# Mutations in a helical minibinder against a DUF2203 family protein

The starting design was a 76-residue minibinder that laid two helices across its target, a DUF2203 family protein from a Chloroflexota bacterium.

Target sequence: MREARLAAMPRHFSVEEANELLPELKVLLEQMLAARQRIVDGRKTWEPMMEKARGNGGGASGKQLFKDSDKIQVTLEQINEWGIIIKDVDTGLVDFPALRHGREVYLCWRLGEPHVEYWHEVDAGFAGRQPL

Starting design: MSKKYKLLLEAQKALIKVIKKAKRAYKKFEENNDDDDDDDDDETKELIIEAEKAFHEMLLAAIDTDDRISKMLKNQ

Predicted complex (target, then binder):
């Protein structure tokens, strides 16, 4: 419930504001990655599957696909609403728009890093990131 | 914003739109077919399986397209 109060974040993040979102962002990214992988893995099960021999019936597959695709959709929409830029879903790489000495930069964070510790110019990307 | 970032954002918006349309289409199919399908005839059961496969294929295509665009933009 308290997480919903952060849905209208400012256009620019301080380091502190970005770090405050990391617990929620981590969970969202991990859940989305898992949902995405289940959809991809499900492709392998169709070839051997008999139409009428599916154990729990076809409804479980369709309902699970709905749940997993919904997780992807909701996650992408929430991260976009926060104003966070997803650069690479597979690695969980994101940028937070920020200001440094009055000009726009990106705070750079990747899933697995404990805190936001890097920034880069808007045209530099991950390879050009610098310590805070 | 760089041209690469704009392309990435457009691909993500397209992914969301495809997912929404696929979910909507499947939901309408589900609403028109009883969830308690144990006594459905074989023709109805085959239609349900075909709809689930189509839904899955749409999601896979959307995910694959997004992945390809991200890989083209990611300098590894």
């Amino acid at each position: 419930m308290r997480e919903a109060r952060l849905a209208a974040m400012p256009r620019h993040f301080s380091v502190e504001e970005a770090n405050e979102l990391l617990p929620e962002l981590k969970v969202l990214l991990e859940q989305m990655l898992a949902a995405r992988q289940r959809i991809v893995d499900g492709r392998k099960t169709w070839e051997p599957m008999m139409e009428k021999a599916r154990g729990n019936g076809g409804g479980a597959s369709g309902k699970q696909l709905f749940k997993d695709s919904d997780k992807i959709q909701v996650t992408l929409e929430q991260i976009n609403e926060w104003g966070i830029i997803i650069k690479d879903v597979d690695t969980g790489l994101v940028d937070f728009p920020a200001l440094r000495h009055g000009r726009e930069v990106y705070l750079c964070w990747r899933l697995g890093e404990p805190h936001v510790e890097y920034w880069h110019e808007v045209d530099a990307g991950f390879a050009g990131r610098q310590p805070l | 914003m760089s041209k690469k970032y704009k392309l990435l954002l457009e691909a993500q918006k397209a992914l969301i739109k495809v997912i929404k349309k696929a979910k909507r289409a499947y939901k309408k199919f589900e609403e028109n077919n009883d969830d308690d399908d144990d006594d459905d005839d074989d023709e109805t059961k085959e239609l349900i399986i075909e709809a689930e496969k189509a839904f899955h294929e749409m999601l896979l295509a959307a995910i694959d397209t997004d992945d390809r665009i991200s890989k083209m933009l990611k300098n590894q």

Binder helix 1 ran from the target strand carrying Ile85 and Lys87 along the target helix spanning Gly62 to Asn80. Helix 2 covered target Ile39, Trp46 and Leu65 and ended near target Asp88. All structures and binding outcomes described here were computed, and none was measured experimentally.

Each variant was built from the incumbent, the best design at that point. All mutations were in the binder, and residues belong to the binder unless identified as the target's.

## Lys20 to Asn

This mutation sent computed binding sharply down. In helix 1, Lys20 had rested against target Gln73 and formed a salt bridge with target Glu77. The shorter, neutral Asn hydrogen-bonded to the glutamine but gave up the salt bridge, apparently a poor exchange. Leu15 and Ile19 also lost hydrophobic contacts.

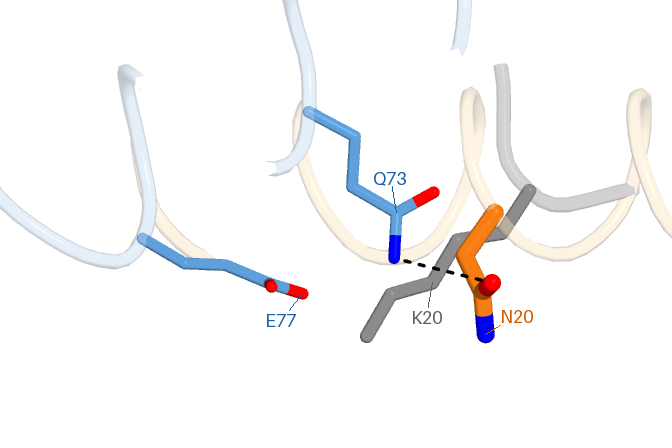
Lys20 to Asn near target Gln73 and Glu77, with the old side chain gray, the new one orange and target residues blue. The close-ups each come from a single predicted structure, whose polar contacts are dashed; the text goes by what most predictions agree on, which may be fewer bonds.

## Glu30 to Asp, Asp42 to Arg and Leu59 to Phe

Computed binding fell far below that of the starting design, and no reliable pose emerged. Leu59 in helix 2 had fitted among target Ile39, Leu65 and Ser69, whereas Glu30 only grazed the target and Asp42 had no steady partner. Crowding by the larger Phe ring was a plausible cause, although it was not tested alone.

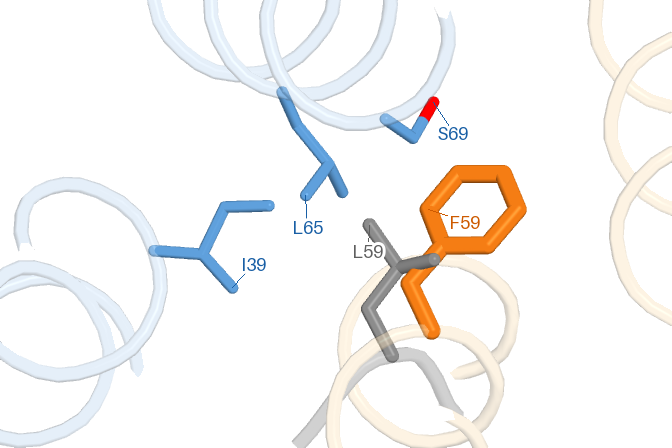
Leu59 to Phe among target Ile39, Leu65 and Ser69.

## Tyr5 to Met, Leu8 to Phe and Glu52 to Asp

Together these mutations lowered computed binding greatly. Early in helix 1, Met5 still touched target Ile85 and Lys87 but lacked the tyrosine's hydrogen bonds, and Phe8 made no steady contact where Leu had met target Lys87. In helix 2, shortening Glu52 traded target Trp46 and Gly62 for target Gly59. Either end of the interface could have accounted for the drop.

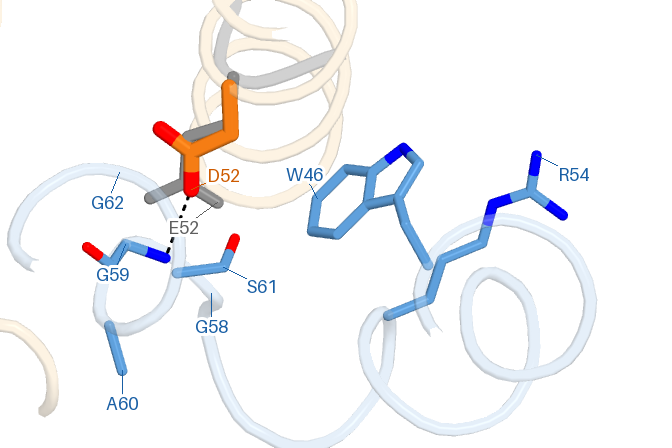
Glu52 to Asp near target Trp46, Gly59 and Gly62.

## Gln12 to Ser, Asp34 to Ala and Glu52 to Asp

A large drop in computed binding followed. Ser12 in helix 1 lost the glutamine's hydrogen bond to the backbone of target Ile86, while Asp52 stayed against target Trp46 without bonding to target Gly62. Loop position 34 had no steady contact in either form, so the reduced reach at positions 12 and 52 seemed the likelier cause.

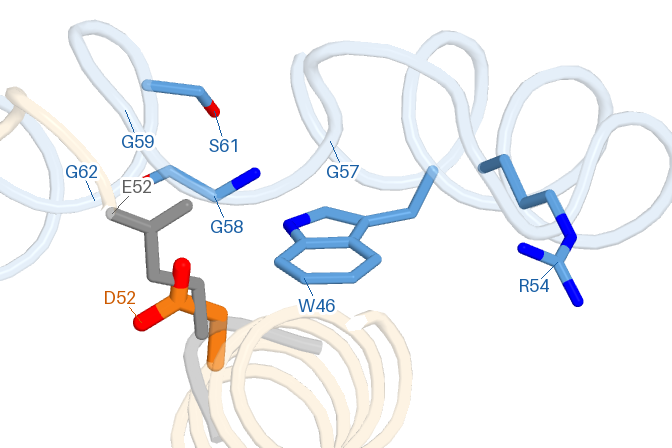
Glu52 to Asp beside target Trp46, Ser61 and Gly62.

## Tyr5 to Pro, Ser70 to Gln and Lys74 to Arg

Computed binding went up, and this variant became the incumbent. Late in helix 2, Gln70 reached target Val89 and hydrogen-bonded to its backbone, where Ser had made no steady contact. Arg74 preserved the salt bridge with target Asp88. Of the tyrosine's partners, Pro5 kept only target Tyr106.

Elsewhere, Glu52 gained a hydrogen bond to target Ser61 and Gln12 lost its bond to target Ile86. The longer side chain at position 70 may have outweighed the losses, but the three contributions could not be separated.

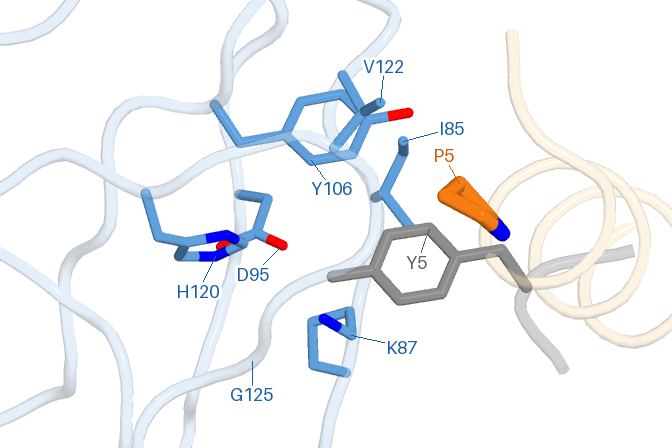
Tyr5 to Pro near target Ile85, Lys87, Asp95 and Tyr106.

## Leu9 to Ala, Ile19 to Trp and Lys20 to Val

Against the new incumbent, computed binding dropped steeply. Ile19 had sat against target Ser69 and Ile72, and the bulky Trp lay on target Ile72 and Leu76 instead, while Leu15 lost its contact with that leucine. Val20 could not form the salt bridge with target Glu77. These changes in mid-helix 1 probably mattered more than trimming Leu9, which had only brushed target Asn80.

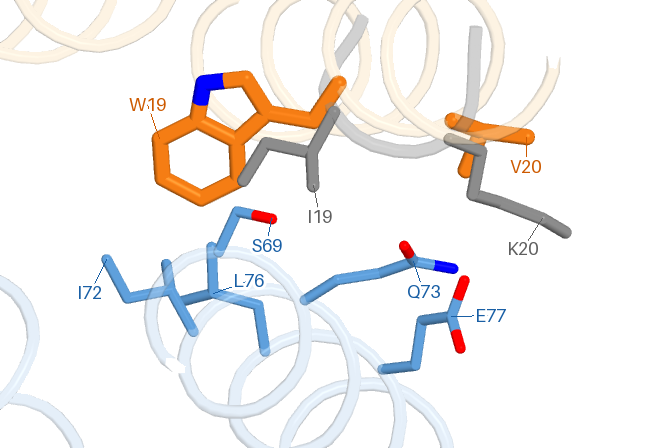
Ile19 to Trp and Lys20 to Val facing target Ser69, Ile72, Gln73, Leu76 and Glu77.

## Gln12 to Thr, Ile19 to Phe and Lys71 to Ser

This combination took computed binding far down and left the binder's placement uncertain. In the incumbent, Gln12 had hydrogen-bonded to the backbone of target Leu76, and Ile19 had met target Ser69 and Ile72. Thr may have been too short, or Phe too large, to do the same. Lys71 had lacked a steady partner.

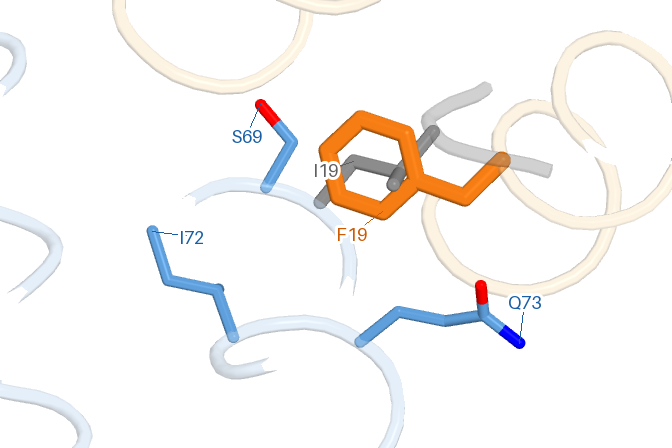
Ile19 to Phe beside target Ser69, Ile72 and Gln73.

## Lys23 to Arg, Tyr26 to Ser and Glu50 to Ile

Computed binding declined severely, with no dependable model of the complex. Lys23 in helix 1 had lain across target Phe66 and Ser69, pairing with target Asp70 and hydrogen-bonding to target Gln73. Arg kept the charge in a different shape, and Ser26 removed a ring that had covered target Gly62. Either could have been costly, whereas Glu50 had no stable contact to lose.

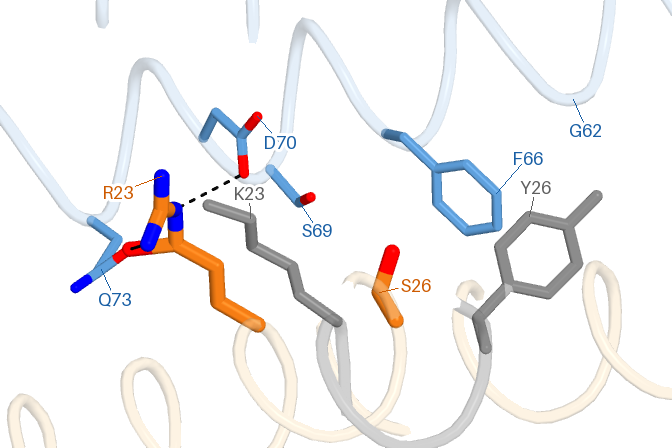
Lys23 to Arg and Tyr26 to Ser near target Gly62, Phe66 and Asp70.

## Lys20 to Tyr, Leu59 to Ile and Gln76 to Asp

The result was much lower computed binding. Tyr20 stayed against target Gln73 but lost the salt bridge to target Glu77, and the differently branched Ile59 no longer touched target Leu65. The terminal Gln76 had been marginal to the interface. The decline was consistent with a need for positive charge at position 20, perhaps compounded by poorer packing at 59.

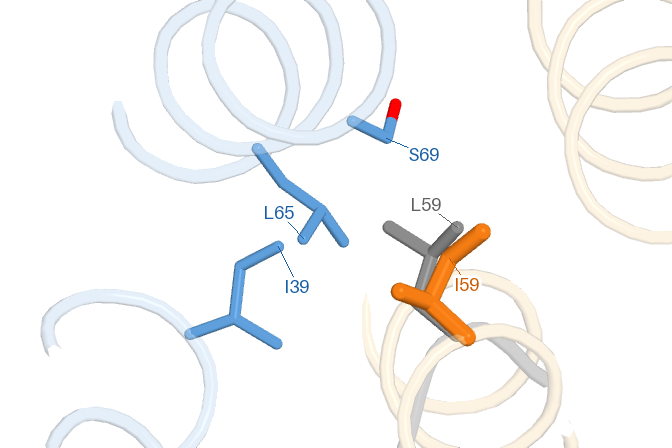
Leu59 to Ile among target Ile39, Leu65 and Ser69.

## Lys20 to Leu, Ile49 to Met and Lys71 to Trp

Computed binding went down by a wide margin, and the binder could not be placed with confidence. Ile49 in helix 2 had contacted target Met50, Ala53 and Arg54, while Lys71 had not steadily engaged the target. Removing the charge opposite target Glu77 was again a likely factor, though effects of Met49 or Trp71 could not be excluded.

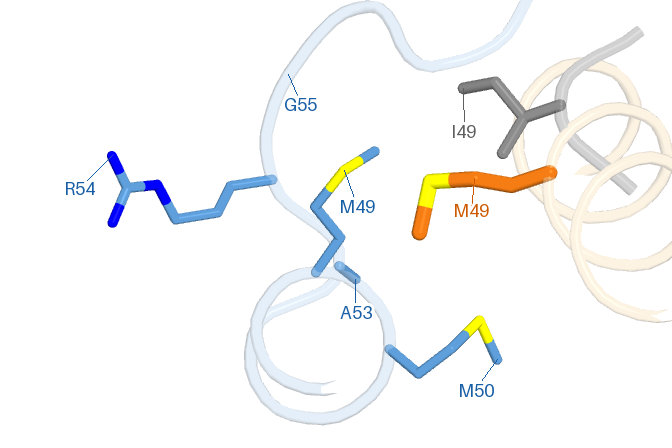
Ile49 to Met near target Met50, Ala53 and Arg54.

## Lys23 to Glu, Glu50 to Asp and Lys71 to Arg

These mutations cut computed binding heavily and yielded no trustworthy pose. The changes at 50 and 71 conserved charge at helix 2 positions without steady contacts. Glu23, however, put an acid where Lys had paired with target Asp70, so repulsion was a reasonable inference.

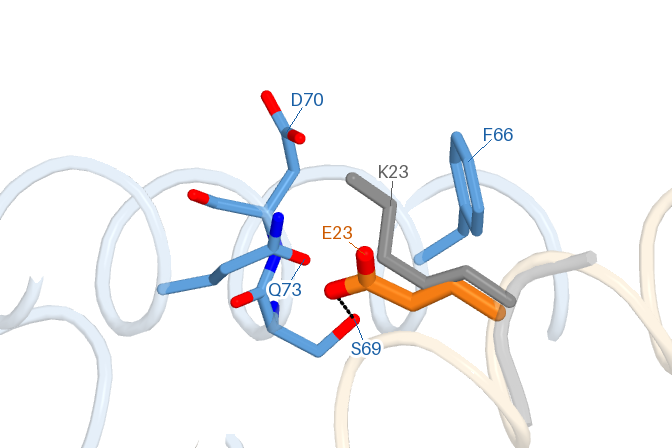
Lys23 to Glu opposite target Phe66, Ser69, Asp70 and Gln73.

## Ser2 to Ile, Lys53 to Tyr and His56 to Phe

Computed binding was essentially unchanged, and the incumbent stayed. In helix 2, Phe56 gave up the histidine's hydrogen bond to the backbone of target Ile39 but packed against that residue and target Arg43. Tyr53 kept target Trp46 and added target Met50, while Ile2 lost a faint contact near the N terminus. Broader aromatic packing may have offset the lost polar bonding.

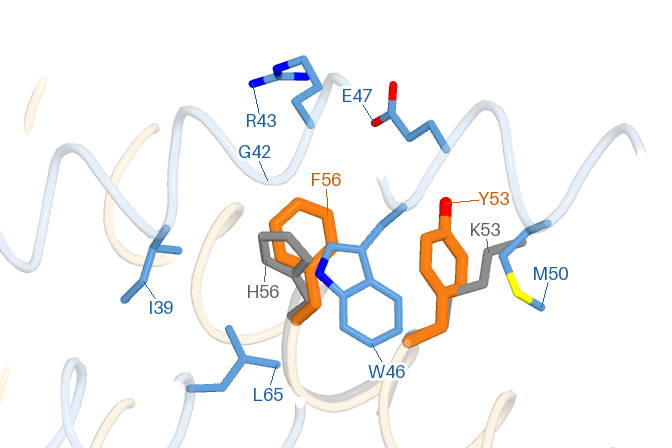
His56 to Phe and Lys53 to Tyr around target Ile39, Arg43, Trp46 and Met50.

## Leu8 to Phe

On its own, this mutation raised computed binding and was carried forward. Phe8 met the same target residues as Leu, Ile85 and Lys87, and its ring probably covered their aliphatic surfaces more fully. Pro5 also gained contact with target Val122, and Arg74 a hydrogen bond to the backbone of target Lys87. The same mutation had earlier accompanied Met5 and Asp52 in a much poorer variant, so that group's outcome had been a misleading guide to this member.

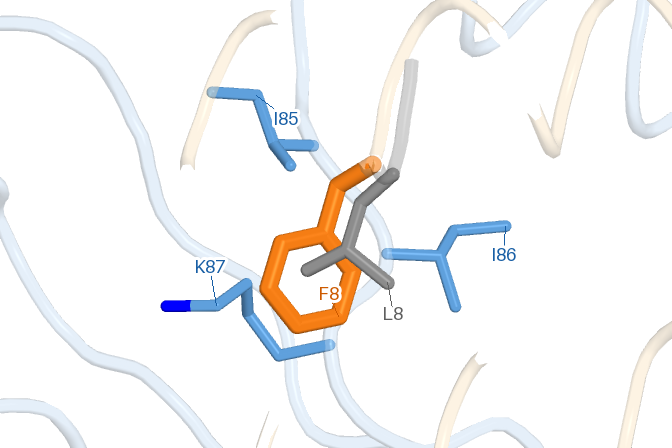
Leu8 to Phe beside target Ile85, Ile86 and Lys87.

## Lys13 to Gln

Computed binding held level, and the mutation was not kept. Lys13 in helix 1 had leaned on target Asn80 without forming a salt bridge. Gln13 scarcely reached that asparagine, but neighboring Gln12 gained a hydrogen bond to it, which may have balanced the loss.

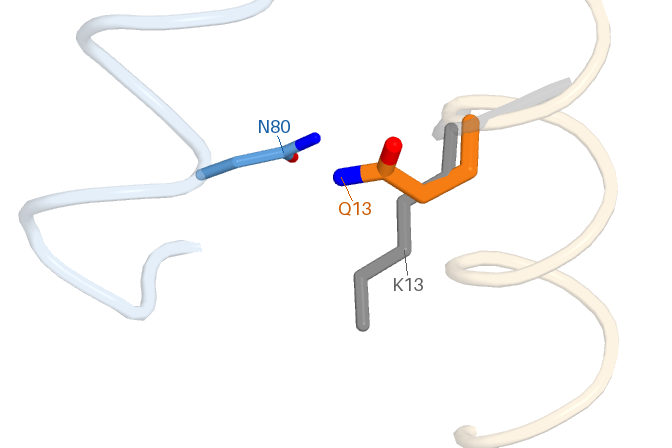
Lys13 to Gln next to target Asn80.

## Phe8 to Tyr, Leu15 to Tyr and Leu60 to Tyr

The three tyrosines drove computed binding sharply down. Tyr8 retained its strand contacts, Tyr15 added target Ile72, and Tyr60 in helix 2 lost target Val40 while hydrogen-bonding to the backbone of target Arg43. These local changes did not readily explain so large a fall. Glu52 lost its backbone hydrogen bonds to target Gly59 and Gly62, hinting that the added bulk had shifted the binder.

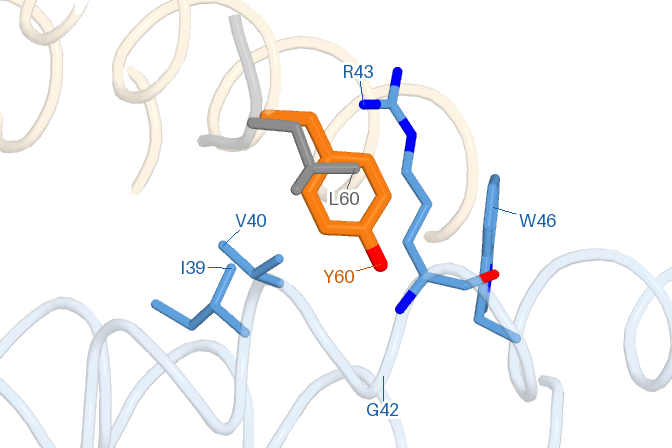
Leu60 to Tyr near target Ile39, Val40 and Arg43.

## Leu15 to His, Tyr26 to Trp and Asp66 to Tyr

Computed binding rose, and all three mutations passed into the incumbent. His15 kept the leucine's contact with target Leu76. Late in helix 1, the larger Trp26 ring covered target Phe66 as well as Gly62, and in helix 2 Tyr66 settled on target Val89, which Asp had hardly reached.

Glu30 also gained a salt bridge with target Lys63, and Glu57 and Leu60 met target Trp46. Better coverage of hydrophobic surface at the edges of the site was a plausible explanation, though no single mutation could be credited.

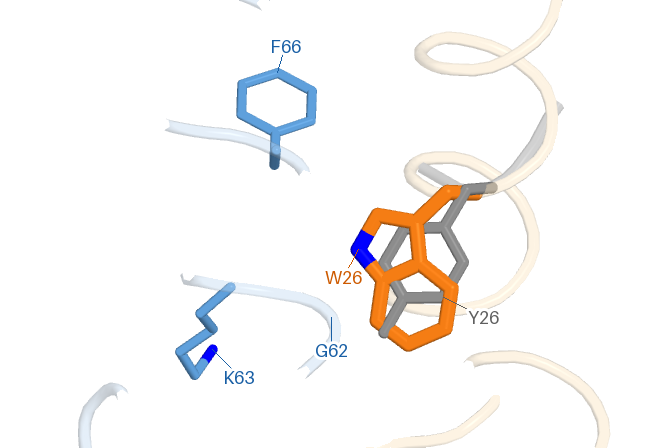
Tyr26 to Trp near target Gly62, Lys63 and Phe66.

## Pro5 to Val, Glu52 to Met and Phe55 to Trp

With these mutations computed binding went down. Met52 could not reproduce the glutamate's hydrogen bond to the backbone of target Gly62, and Val5 exchanged target Val122 for Ile85. Trp55 in helix 2 kept target Leu65 and Phe66 and spread onto target Gly62, while Trp26 lost its contacts and Glu30 its salt bridge. The two tryptophans may have competed for one patch.

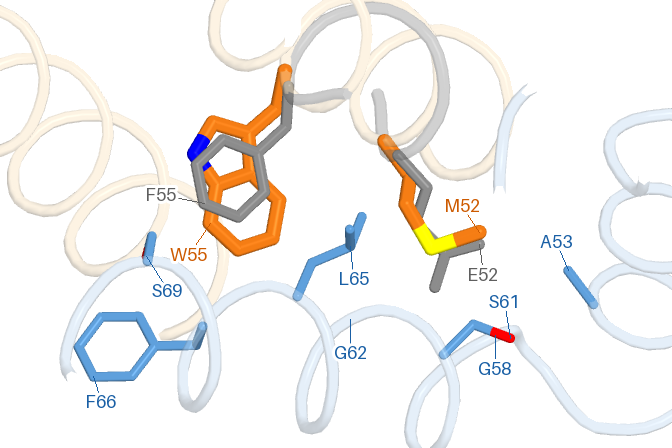
Glu52 to Met and Phe55 to Trp near target Ser61, Gly62, Leu65 and Phe66.

## Gln12 to Ser, Glu52 to Asp and Thr65 to Asn

Computed binding fell steeply, and the binder adopted a different pose. Position 12 moved from target Ile86 to Gln73, and position 52 left target Ser61 and Gly62 for target Pro48, Met49 and Met50. Asn65 in helix 2 made only a glancing contact, where Thr had no steady one. As before, shortening both 12 and 52 removed their original backbone hydrogen bonds, which may have helped hold the helices in register.

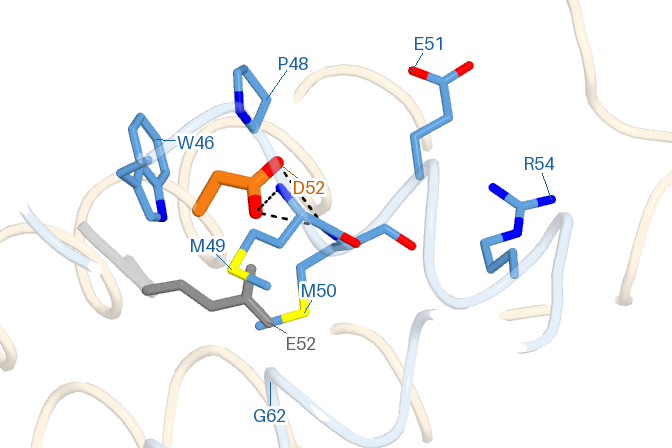
Glu52 to Asp with target Pro48, Met49, Met50 and Gly62.

## Ser2 to Pro, Asp34 to Ala and Ala54 to Ile

No appreciable change in computed binding resulted, and the incumbent was retained. Pro2 touched target Val122 as Ser had, and neither loop position 34 nor helix 2 position 54 engaged the target steadily, which probably explained the tolerance. Target Trp46 gained contact with Glu52 and lost it with Glu57 and Leu60.

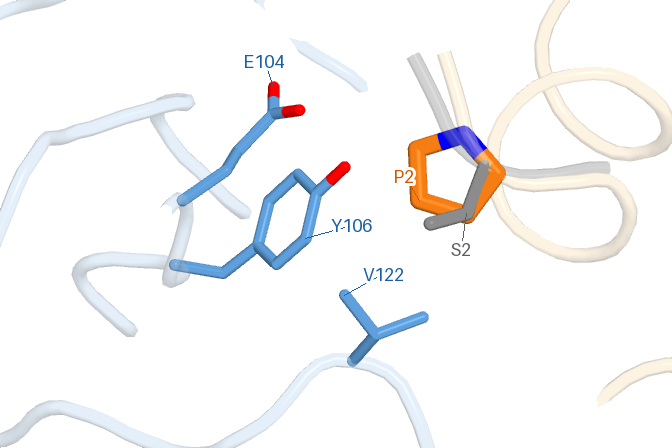
Ser2 to Pro near target Glu104, Tyr106 and Val122.

## The final design

The best design combined Tyr5 to Pro, Leu8 to Phe, Leu15 to His, Tyr26 to Trp, Asp66 to Tyr, Ser70 to Gln and Lys74 to Arg. Its computed binding was far above that of the starting design, and its interface was predicted with confidence.

Final design: MSKKPKLFLEAQKAHIKVIKKAKRAWKKFEENNDDDDDDDDDETKELIIEAEKAFHEMLLAAIDTYDRIQKMLRNQ

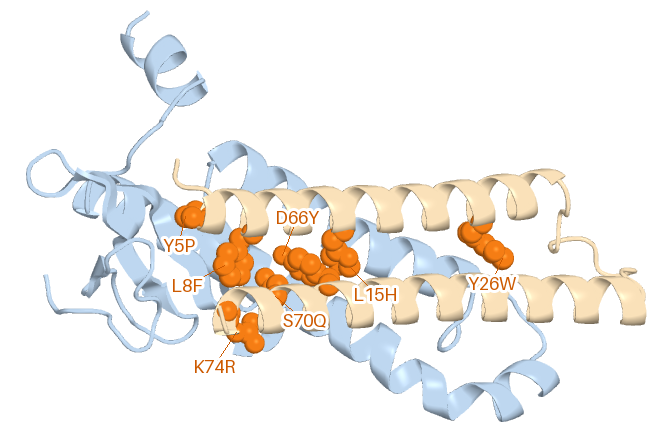
The final complex, with the target pale blue, the binder pale orange and side chains that differ from the start as orange spheres.

## What the predictions favored

Along helix 1, the predictions favored lysines at 20 and 23, opposite target Glu77 and Asp70. Every variant that replaced either fared far worse, even with Arg at 23, although only position 20 was tested alone. In the center they favored aliphatic Ile19, Leu59 and Leu60, with Phe55 alongside, over target Ile39, Leu65 and Ile72. Position 56 appeared to accept either His or Phe.

Toward the edges, the preferred designs used rings and long polar side chains. Phe8 over target Ile85 and Lys87 was the only individually isolated gain in computed binding, while Trp26 on target Phe66 and Tyr66 on target Val89 arrived as part of a group. Gln12, Glu52 and Gln70 reached the target backbone, and Arg74 paired with target Asp88.

The predictions argued against removing the charge at 20 or reversing it at 23, shortening 12 or 52, and putting larger aromatics at 19, 55, 59 or 60, though most of this evidence came from combined mutations.